# Mutations in a nanobody designed against thioredoxin-dependent peroxiredoxin

Target, thioredoxin-dependent peroxiredoxin: MKSAPAFSLKNQDSKMVSLSDYDGQWLLLYFYPKDDTPGCTKEACNFRDWKEYLAEKGLEVVGISKDSPQSHSKFAQKHKLNFTLLSDPDAVVIKAYEAYGEKKMFGKTYLGIKRNSYLIDPKGQIVKSYLNVNPSKHISEITKDFENFIQN

Starting nanobody, numbered sequentially rather than by an antibody scheme: QVQLVESGGGSVQAGGSLRLSCAASGNTSSLYEIGWFRQGPGKEREGVASITGDGSKAYYTDSVKGRFTISQDNAKNTIYLQMNSLKPEDTAMYFCAGIKTPLPDADYPGDFYYWGRGTQVTVSS

The predicted pose of the binder on its target:
Amino acid sequence: MKSAPAFSLKNQDSKMVSLSDYDGQWLLLYFYPKDDTPGCTKEACNFRDWKEYLAEKGLEVVGISKDSPQSHSKFAQKHKLNFTLLSDPDAVVIKAYEAYGEKKMFGKTYLGIKRNSYLIDPKGQIVKSYLNVNPSKHISEITKDFENFIQN
Amino acid sequence: QVQLVESGGGSVQAGGSLRLSCAASGNTSSLYEIGWFRQGPGKEREGVASITGDGSKAYYTDSVKGRFTISQDNAKNTIYLQMNSLKPEDTAMYFCAGIKTPLPDADYPGDFYYWGRGTQVTVSS
């Protein structure tokens, strides 16, 4: 297990949110490339649709990208997102979680935000990392794993 | 707003050739990059080749380099995929797709905005 890197970032209402605000809470922290792209929208909408179930089980969800607080506000309003989105415009937190690096498509290598998620326990420890997730499959993966963690 | 229509699929013997076409219509100037994807039986959809909107650069996945060539005809708003030396492993549904943003924002095939319906390529051994 590894201590989760600290953060203090603005949410979609331009209010500061820190990792320590989740002390005593289970947290799923997920990183995504850009607001309002099809894959990122699919992922966010899946978390939206499962928000009540996850909250009942004691799991909070937070998303991070480089997009501005205003972009996050528009994204959340457009898709009725019901969880926190944080703005990391300089990719400092994204890099601290190792969610920035080489990606490849069509044989072309480029740098970008990796679609990673991190399950963080109430003591701020990363208990599981999900690397390069498939937006269509990620929610079922999370719900299964989290139920197993809280049973024990 | 942008329509993509593939054609040119079919059945060929290994070692044969096919030329796929992707006819683009609508506001095609909004596309940053146009590419070909394929999905084989039981496999995830994968990128095959792409060309920048201005036609200046073409990119290929390693398994098709030297065999496939992507090109465009700006007068006809058409993107071609010339597929030579075809192998049974190239058997797949081939899709033309367009993206409005630079590739760093794309994470996997589902992030492309515009998709054709696909054209089947079958390579028999």

All structures and binding outcomes here are computer predictions, not measurements.

1. The mutations p.Leu103Val and p.Asp105Tyr reduced predicted binding relative to the starting design, which remained the parent. In CDR3, Leu103 had lain against target Phe106, Lys108 and Tyr110, and Asp105 against target Lys34. Valine shortened the hydrophobic reach and tyrosine removed a charge near that lysine, but the variant had no reliable pose to show which mattered.

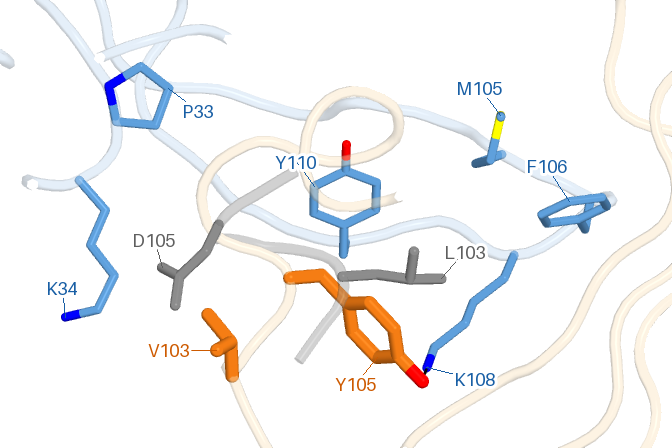
The mutations p.Leu103Val and p.Asp105Tyr near target Lys34, Phe106, Lys108 and Tyr110, with old side chains gray, new ones orange and target residues blue. Dashes in these pictures mark polar contacts in a single prediction; the text goes by what most predictions agree on, which may be fewer bonds.

2. With p.Glu33Lys and p.Ala106Val, the modelled interaction became much weaker, and the pair was dropped. Glu33 in CDR1 had formed a salt bridge with target Lys108, while Ala106 in CDR3 had shared a backbone hydrogen bond with target Tyr110. The new pose was uncertain, though setting one lysine opposite another plausibly turned attraction into repulsion.

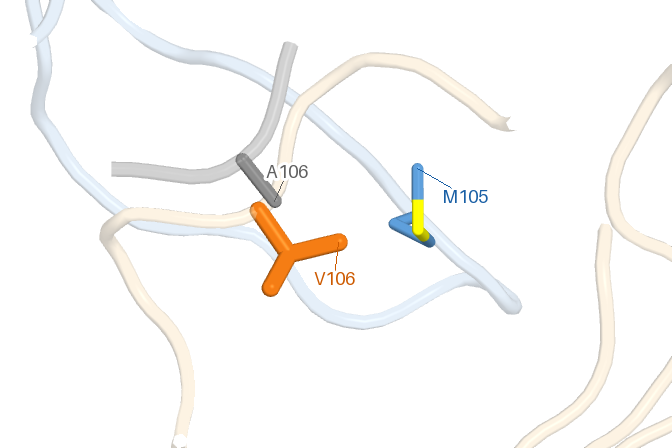
The mutation p.Ala106Val beside target Met105.

3. Combining p.Glu33Trp, p.Ser50Tyr and p.Phe112Leu gave a far poorer predicted binder. In the parent, which was kept, Ser50 in CDR2 and Phe112 in CDR3 both touched target Phe106. No dependable complex emerged. The large new rings may have crowded that phenylalanine, and tryptophan could not replace the salt bridge to target Lys108.

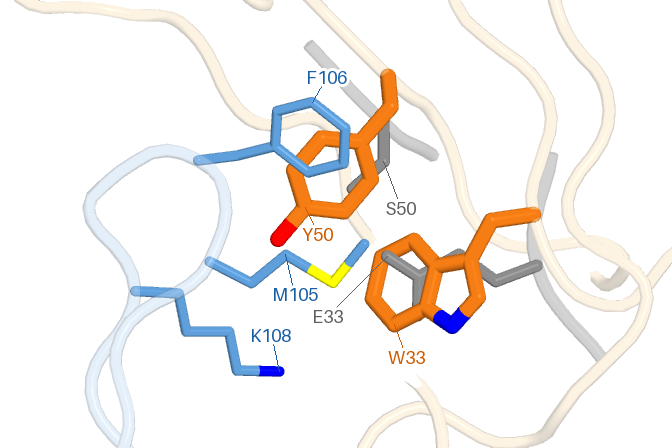
The mutations p.Glu33Trp and p.Ser50Tyr with target Met105, Phe106 and Lys108.

4. A variant carrying p.Ser50Trp, p.Gly110Thr and p.Tyr113Phe had greatly reduced predicted binding and was discarded. In CDR3, Gly110 had grazed target Pro38 and Gly39, while Tyr113 had rested on Pro38 and hydrogen-bonded to the backbone of target Asp36. Phenylalanine lacked the hydroxyl for that bond, and tryptophan added bulk beside target Phe106. With the pose unresolved, neither explanation could be checked.

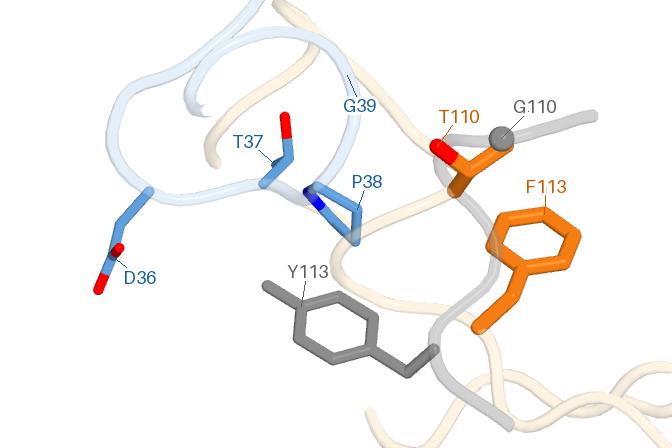
The mutations p.Gly110Thr and p.Tyr113Phe, overlaid on the parent's pose near target Asp36, Pro38 and Gly39.

5. The pair p.Ser50Val and p.Asp105Glu sharply weakened the modelled interaction, leaving the parent in place. Glutamate preserved the charge near target Lys34, and valine only modestly enlarged the side chain against target Phe106. The variant could not be placed with confidence, suggesting that at least one site was sensitive to small changes in shape.

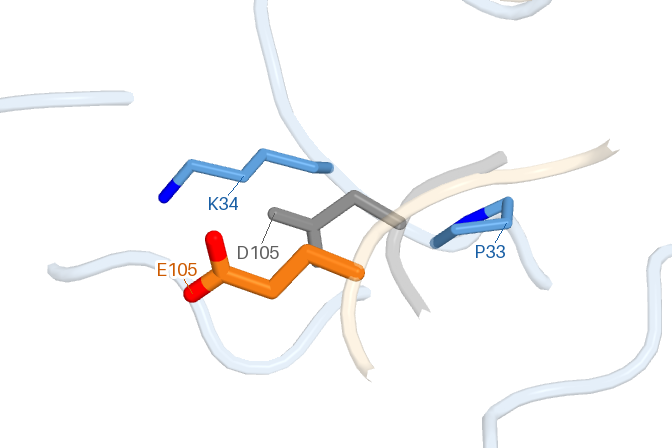
The mutation p.Asp105Glu beside target Pro33 and Lys34.

6. Together, p.Ser50Phe, p.Pro104Tyr and p.Tyr108Lys made a much poorer predicted binder and were not retained. In CDR3, Pro104 had leaned on target Tyr110, and Tyr108 on target Gly39 and Pro135. No trustworthy pose was found. Losing proline may have loosened the loop, lysine brought positive charge toward a lysine-rich surface, and phenylalanine may have crowded target Phe106.

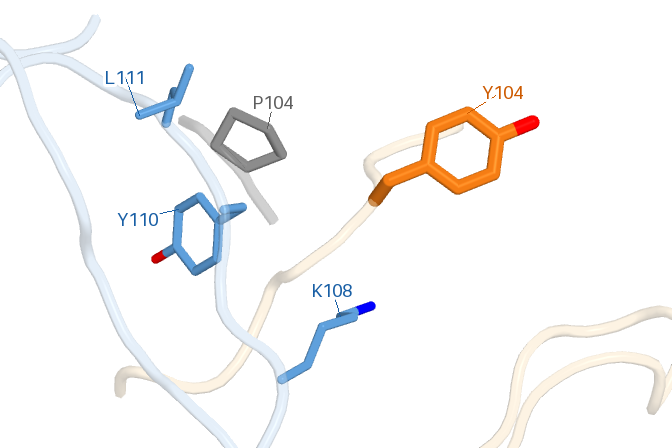
The mutation p.Pro104Tyr, overlaid on the parent's pose near target Lys108, Tyr110 and Leu111.

7. Under p.Glu33Leu, p.Tyr59Leu and p.Leu103Asp, predicted binding fell steeply, and the parent stood. Tyr59 in CDR2 had covered target Phe106 and Lys108, residues also touched by binder Leu103. Although the new pose was unreliable, the chemistry suggested several costs around this patch: a lost salt bridge, a lost aromatic face and a carboxylate placed among target rings.

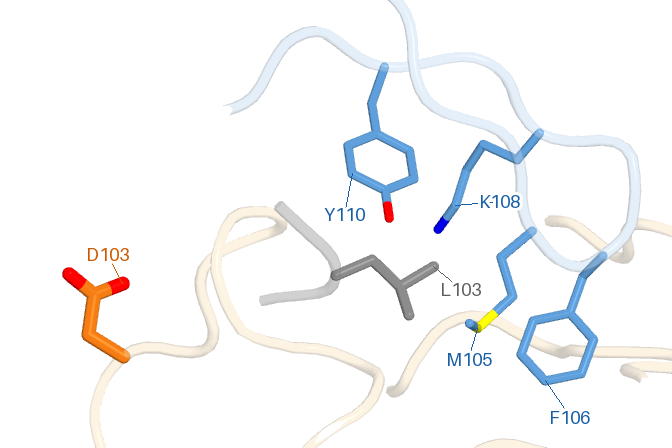
The mutation p.Leu103Asp, overlaid on the parent's pose near target Met105, Phe106, Lys108 and Tyr110.

8. Introducing p.Phe112Trp and p.Tyr113Asp weakened the modelled interaction, so neither was kept. Trp112 still met target Phe106 but lost the phenylalanine's contact with target Met105. Asp113 only brushed target Pro38 and made no hydrogen bond to Asp36. Binder Leu103 also let go of target Phe106 and Tyr110's hydrogen bond, and binder Pro104 left that tyrosine, suggesting a disturbance along CDR3.

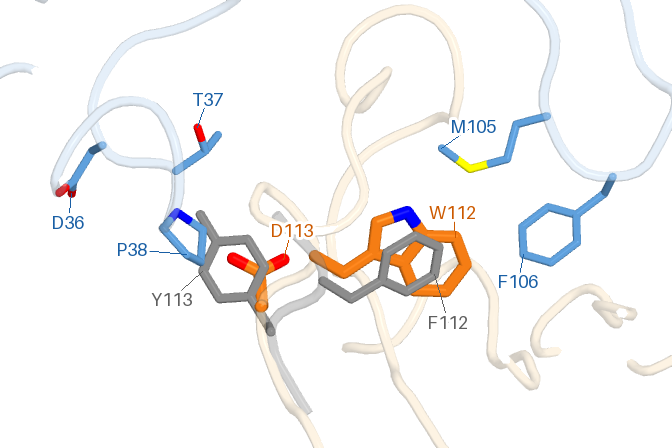
The mutations p.Phe112Trp and p.Tyr113Asp with target Asp36, Pro38, Met105 and Phe106.

9. The variant with p.Gly35Ala and p.Asp107Glu was a far poorer predicted binder and was set aside. Gly35 in CDR1 had lain at the edge of target Phe106, and Asp107 in CDR3 had formed salt bridges with target Lys103 and Arg115. Charge was conserved, so the extra methyl or the longer acid may have spoiled the fit, but there was no credible pose to inspect.

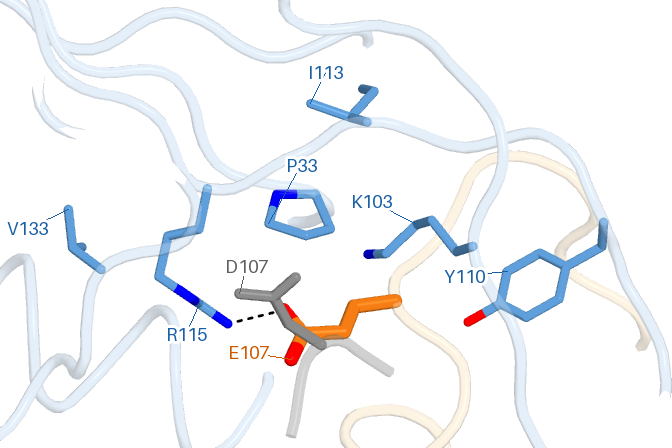
The mutation p.Asp107Glu near target Pro33, Lys103 and Arg115.

10. The mutations p.Asp107Glu and p.Asp111Glu greatly reduced predicted binding, and the parent was retained. Like Asp107, Asp111 in CDR3 had paired with target Arg115, and it had also hydrogen-bonded to the backbone of target Gly39. The lengthened acids gave no well-defined complex. Hydrogen bonds depend on distance and direction, so the right charge was probably insufficient without the right reach.

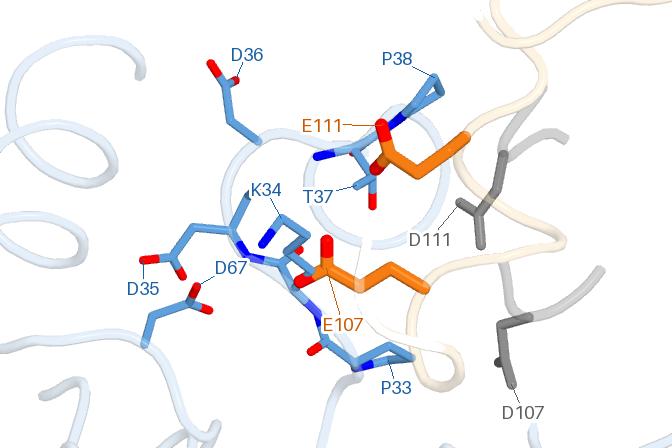
The mutations p.Asp107Glu and p.Asp111Glu, overlaid on the parent's pose near target Pro33, Asp36, Thr37 and Pro38.

11. With p.Ala106Ser and p.Gly110Phe, predicted binding improved, and this variant became the parent. Phe110 reached target Asn134 and Pro135, which glycine had not, plausibly gaining from the fit of an aromatic face against proline. Ser106 lost the backbone bond to target Tyr110 and made only glancing contact. Binder Thr101 now met target Thr37, and binder Tyr108 met target Met105 and Phe106. The gain came despite losses, including the salt bridge from framework Glu44 to target Lys137, and could not be assigned to either mutation alone.

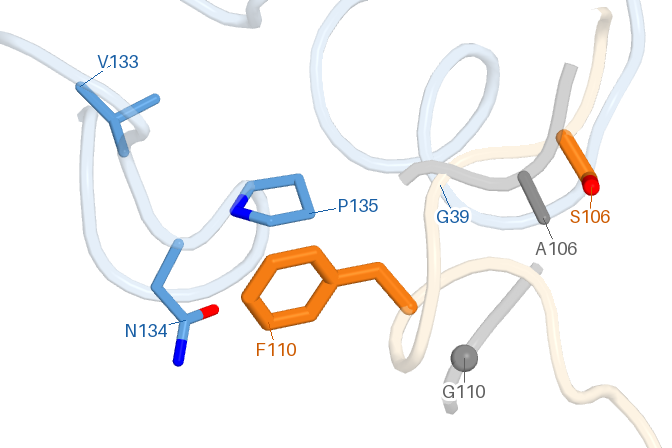
The mutations p.Ala106Ser and p.Gly110Phe, shown with target Gly39, Asn134 and Pro135.

12. Adding p.Asp107Ser and p.Tyr108Leu made the modelled interaction far weaker, and both were rejected. Serine could not sustain Asp107's salt bridges to target Lys103 and Arg115. Leucine offered less surface than Tyr108, which in this parent spanned target Met105, Phe106 and Lys108. Either loss might explain why no convincing pose remained.

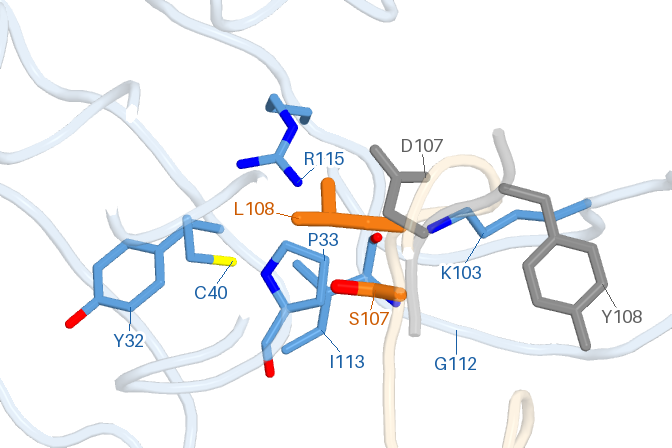
The mutations p.Asp107Ser and p.Tyr108Leu, overlaid on the parent's pose near target Pro33, Lys103 and Arg115.

13. The combination of p.Tyr59His, p.Pro104Ala and p.Tyr113Ile yielded a much poorer predicted binder and was not carried forward. Local contacts explained little: His59 still touched target Phe106 and Lys108, Ile113 still touched target Pro38, and Ala104 remained peripheral. Elsewhere, binder Asp105 and Asp107 lost their salt bridges to target Lys34 and Lys103, respectively, perhaps because CDR3 settled differently without its proline.

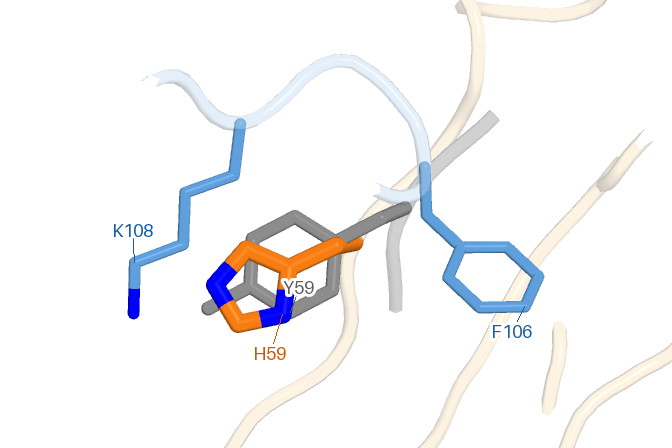
The mutation p.Tyr59His beside target Phe106 and Lys108.

14. Predicted binding was heavily reduced by p.Ser50Thr with p.Tyr108Glu, so the parent was unchanged. Threonine added a branch against target Phe106. Glutamate might have complemented target Lys108, but it removed the ring lying on target Met105 and Phe106. Lost nonpolar packing was a possible cause, although the pose was too uncertain to confirm it.

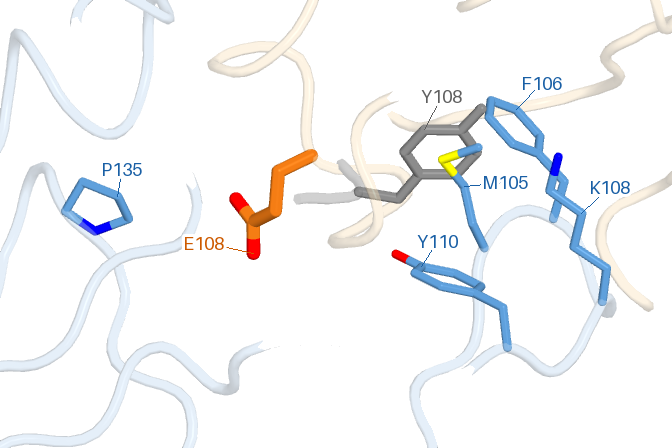
The mutation p.Tyr108Glu near target Met105, Phe106, Lys108 and Tyr110.

15. The mutations p.Leu103Phe, p.Phe112Val and p.Tyr113Trp produced a better predicted binder, adopted as the parent. Phe103 kept the leucine's contacts with target Lys108 and Tyr110 and extended to Phe106, consistent with a broader ring suiting this aromatic patch. Val112 withdrew from target Phe106, while Trp113 stayed on target Pro38. Hydrogen bonds appeared from binder Phe110 and Asp111 to the backbones of target Gly39 and Cys40, respectively, along with a backbone bond between binder Ser106 and target Lys103. The benefit may therefore have come from reseating the loop as a whole.

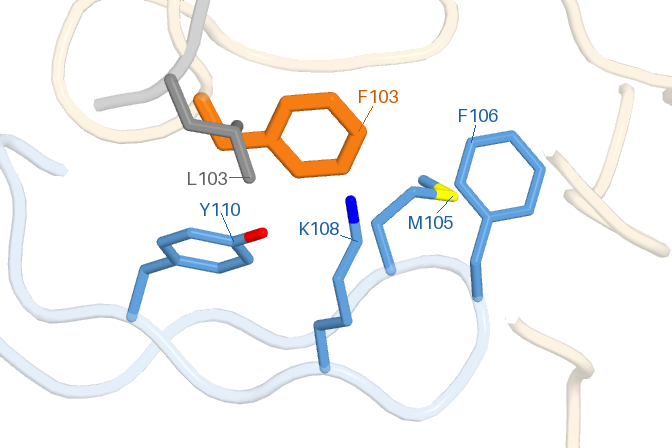
The mutation p.Leu103Phe with target Met105, Phe106, Lys108 and Tyr110.

16. With p.Ser50Pro and p.Ser106Ala, the modelled interaction was much weaker, and the pair was abandoned. Ser106 had made a backbone hydrogen bond with target Lys103, and alanine had been tolerated there in the starting design. Suspicion thus fell more on proline, which removes a backbone hydrogen-bond donor and could distort the strand beside target Phe106. No reliable pose was available to test this.

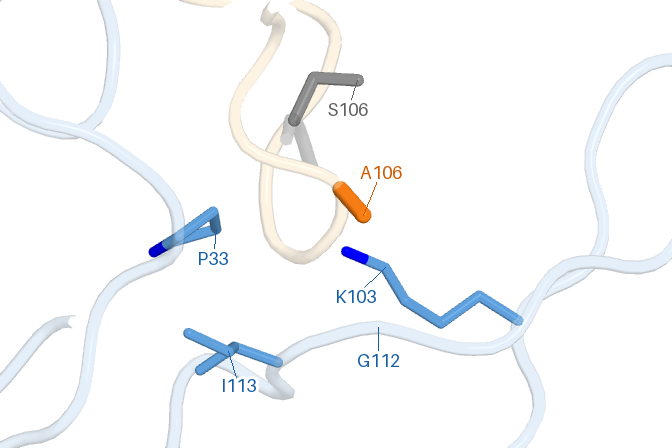
The mutation p.Ser106Ala, overlaid on the parent's pose near target Pro33, Lys103 and Gly112.

17. The pair p.Asp107Asn and p.Asp111Ser reduced predicted binding drastically and was discarded. Both salt bridges to target Arg115 disappeared, as did Asp111's hydrogen bonds to target Thr37, Gly39 and Cys40. Asn107 bonded instead to the backbone of target Val133, and Ser111 scarcely reached target Pro38. The nanobody shifted, with its Phe103 leaving target Phe106, Lys108 and Tyr110 for Lys34. The acids had apparently helped to fix its orientation.

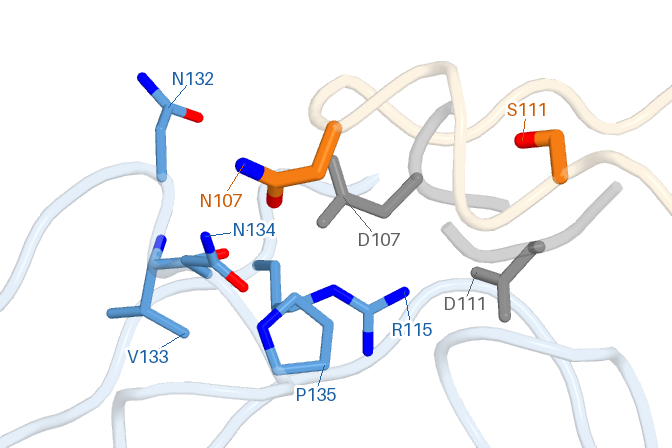
The mutations p.Asp107Asn and p.Asp111Ser near target Arg115, Val133 and Pro135, with the parent overlaid on the variant's pose.

18. The mutations p.Tyr59Trp and p.Trp113Asp strengthened the modelled interaction and were kept. Trp59 covered target Phe106 and Lys108 as tyrosine had, perhaps more fully, and Asp113 still touched target Pro38. These unchanged partners did not themselves explain the gain. Binder Phe103 traded target Phe106 for Lys103 and Lys104, and binder Pro104 took over the backbone bond to target Lys103 from Ser106. Asp113 had also appeared in the poorer variant 8, so its effect may have depended on its neighbours.

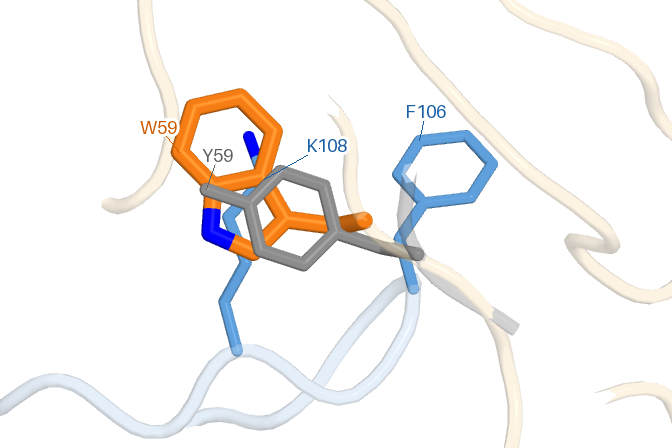
The mutation p.Tyr59Trp beside target Phe106 and Lys108.

Variant 18 was the best design overall, with a confidently modelled interface and far better predicted binding than the start. It carried p.Tyr59Trp, p.Leu103Phe, p.Ala106Ser, p.Gly110Phe, p.Phe112Val and p.Tyr113Asp.

Final nanobody: QVQLVESGGGSVQAGGSLRLSCAASGNTSSLYEIGWFRQGPGKEREGVASITGDGSKAWYTDSVKGRFTISQDNAKNTIYLQMNSLKPEDTAMYFCAGIKTPFPDSDYPFDVDYWGRGTQVTVSS

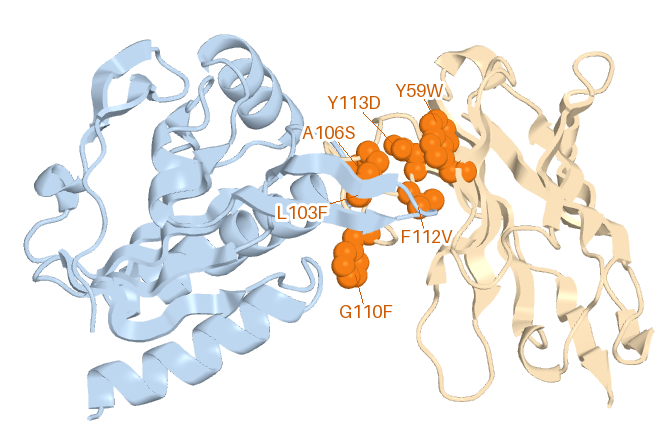
The whole final complex, with the target pale blue, the nanobody pale orange and side chains that differ from the start as orange spheres.

Since mutations were always made in groups, the preferences of individual positions remained inferences. The predictions favored aromatic cover for the target's protruding stretch from Lys103 to Tyr110, supplied by binder Trp59, Phe103 and Tyr108 with framework Phe37. Pro104 packed there too, and binder Glu33 and Asp62 paired with target Lys108 and Lys104. They also favored short acids at binder positions 107 and 111, both engaging target Arg115, with Asp107 reaching Lys103 and Asp111 bonding to Thr37, Gly39 and Cys40. Phenylalanine at binder position 110 added cover for target Asn134 and Pro135, while positions 112 and 113 could do without aromatic rings.

The predictions argued against lengthening or neutralizing Asp107 and Asp111, removing the acid at binder position 33, or replacing Pro104 or Tyr108. They likewise favored leaving a small serine at binder position 50 against target Phe106, since every variant that altered it was a far poorer predicted binder.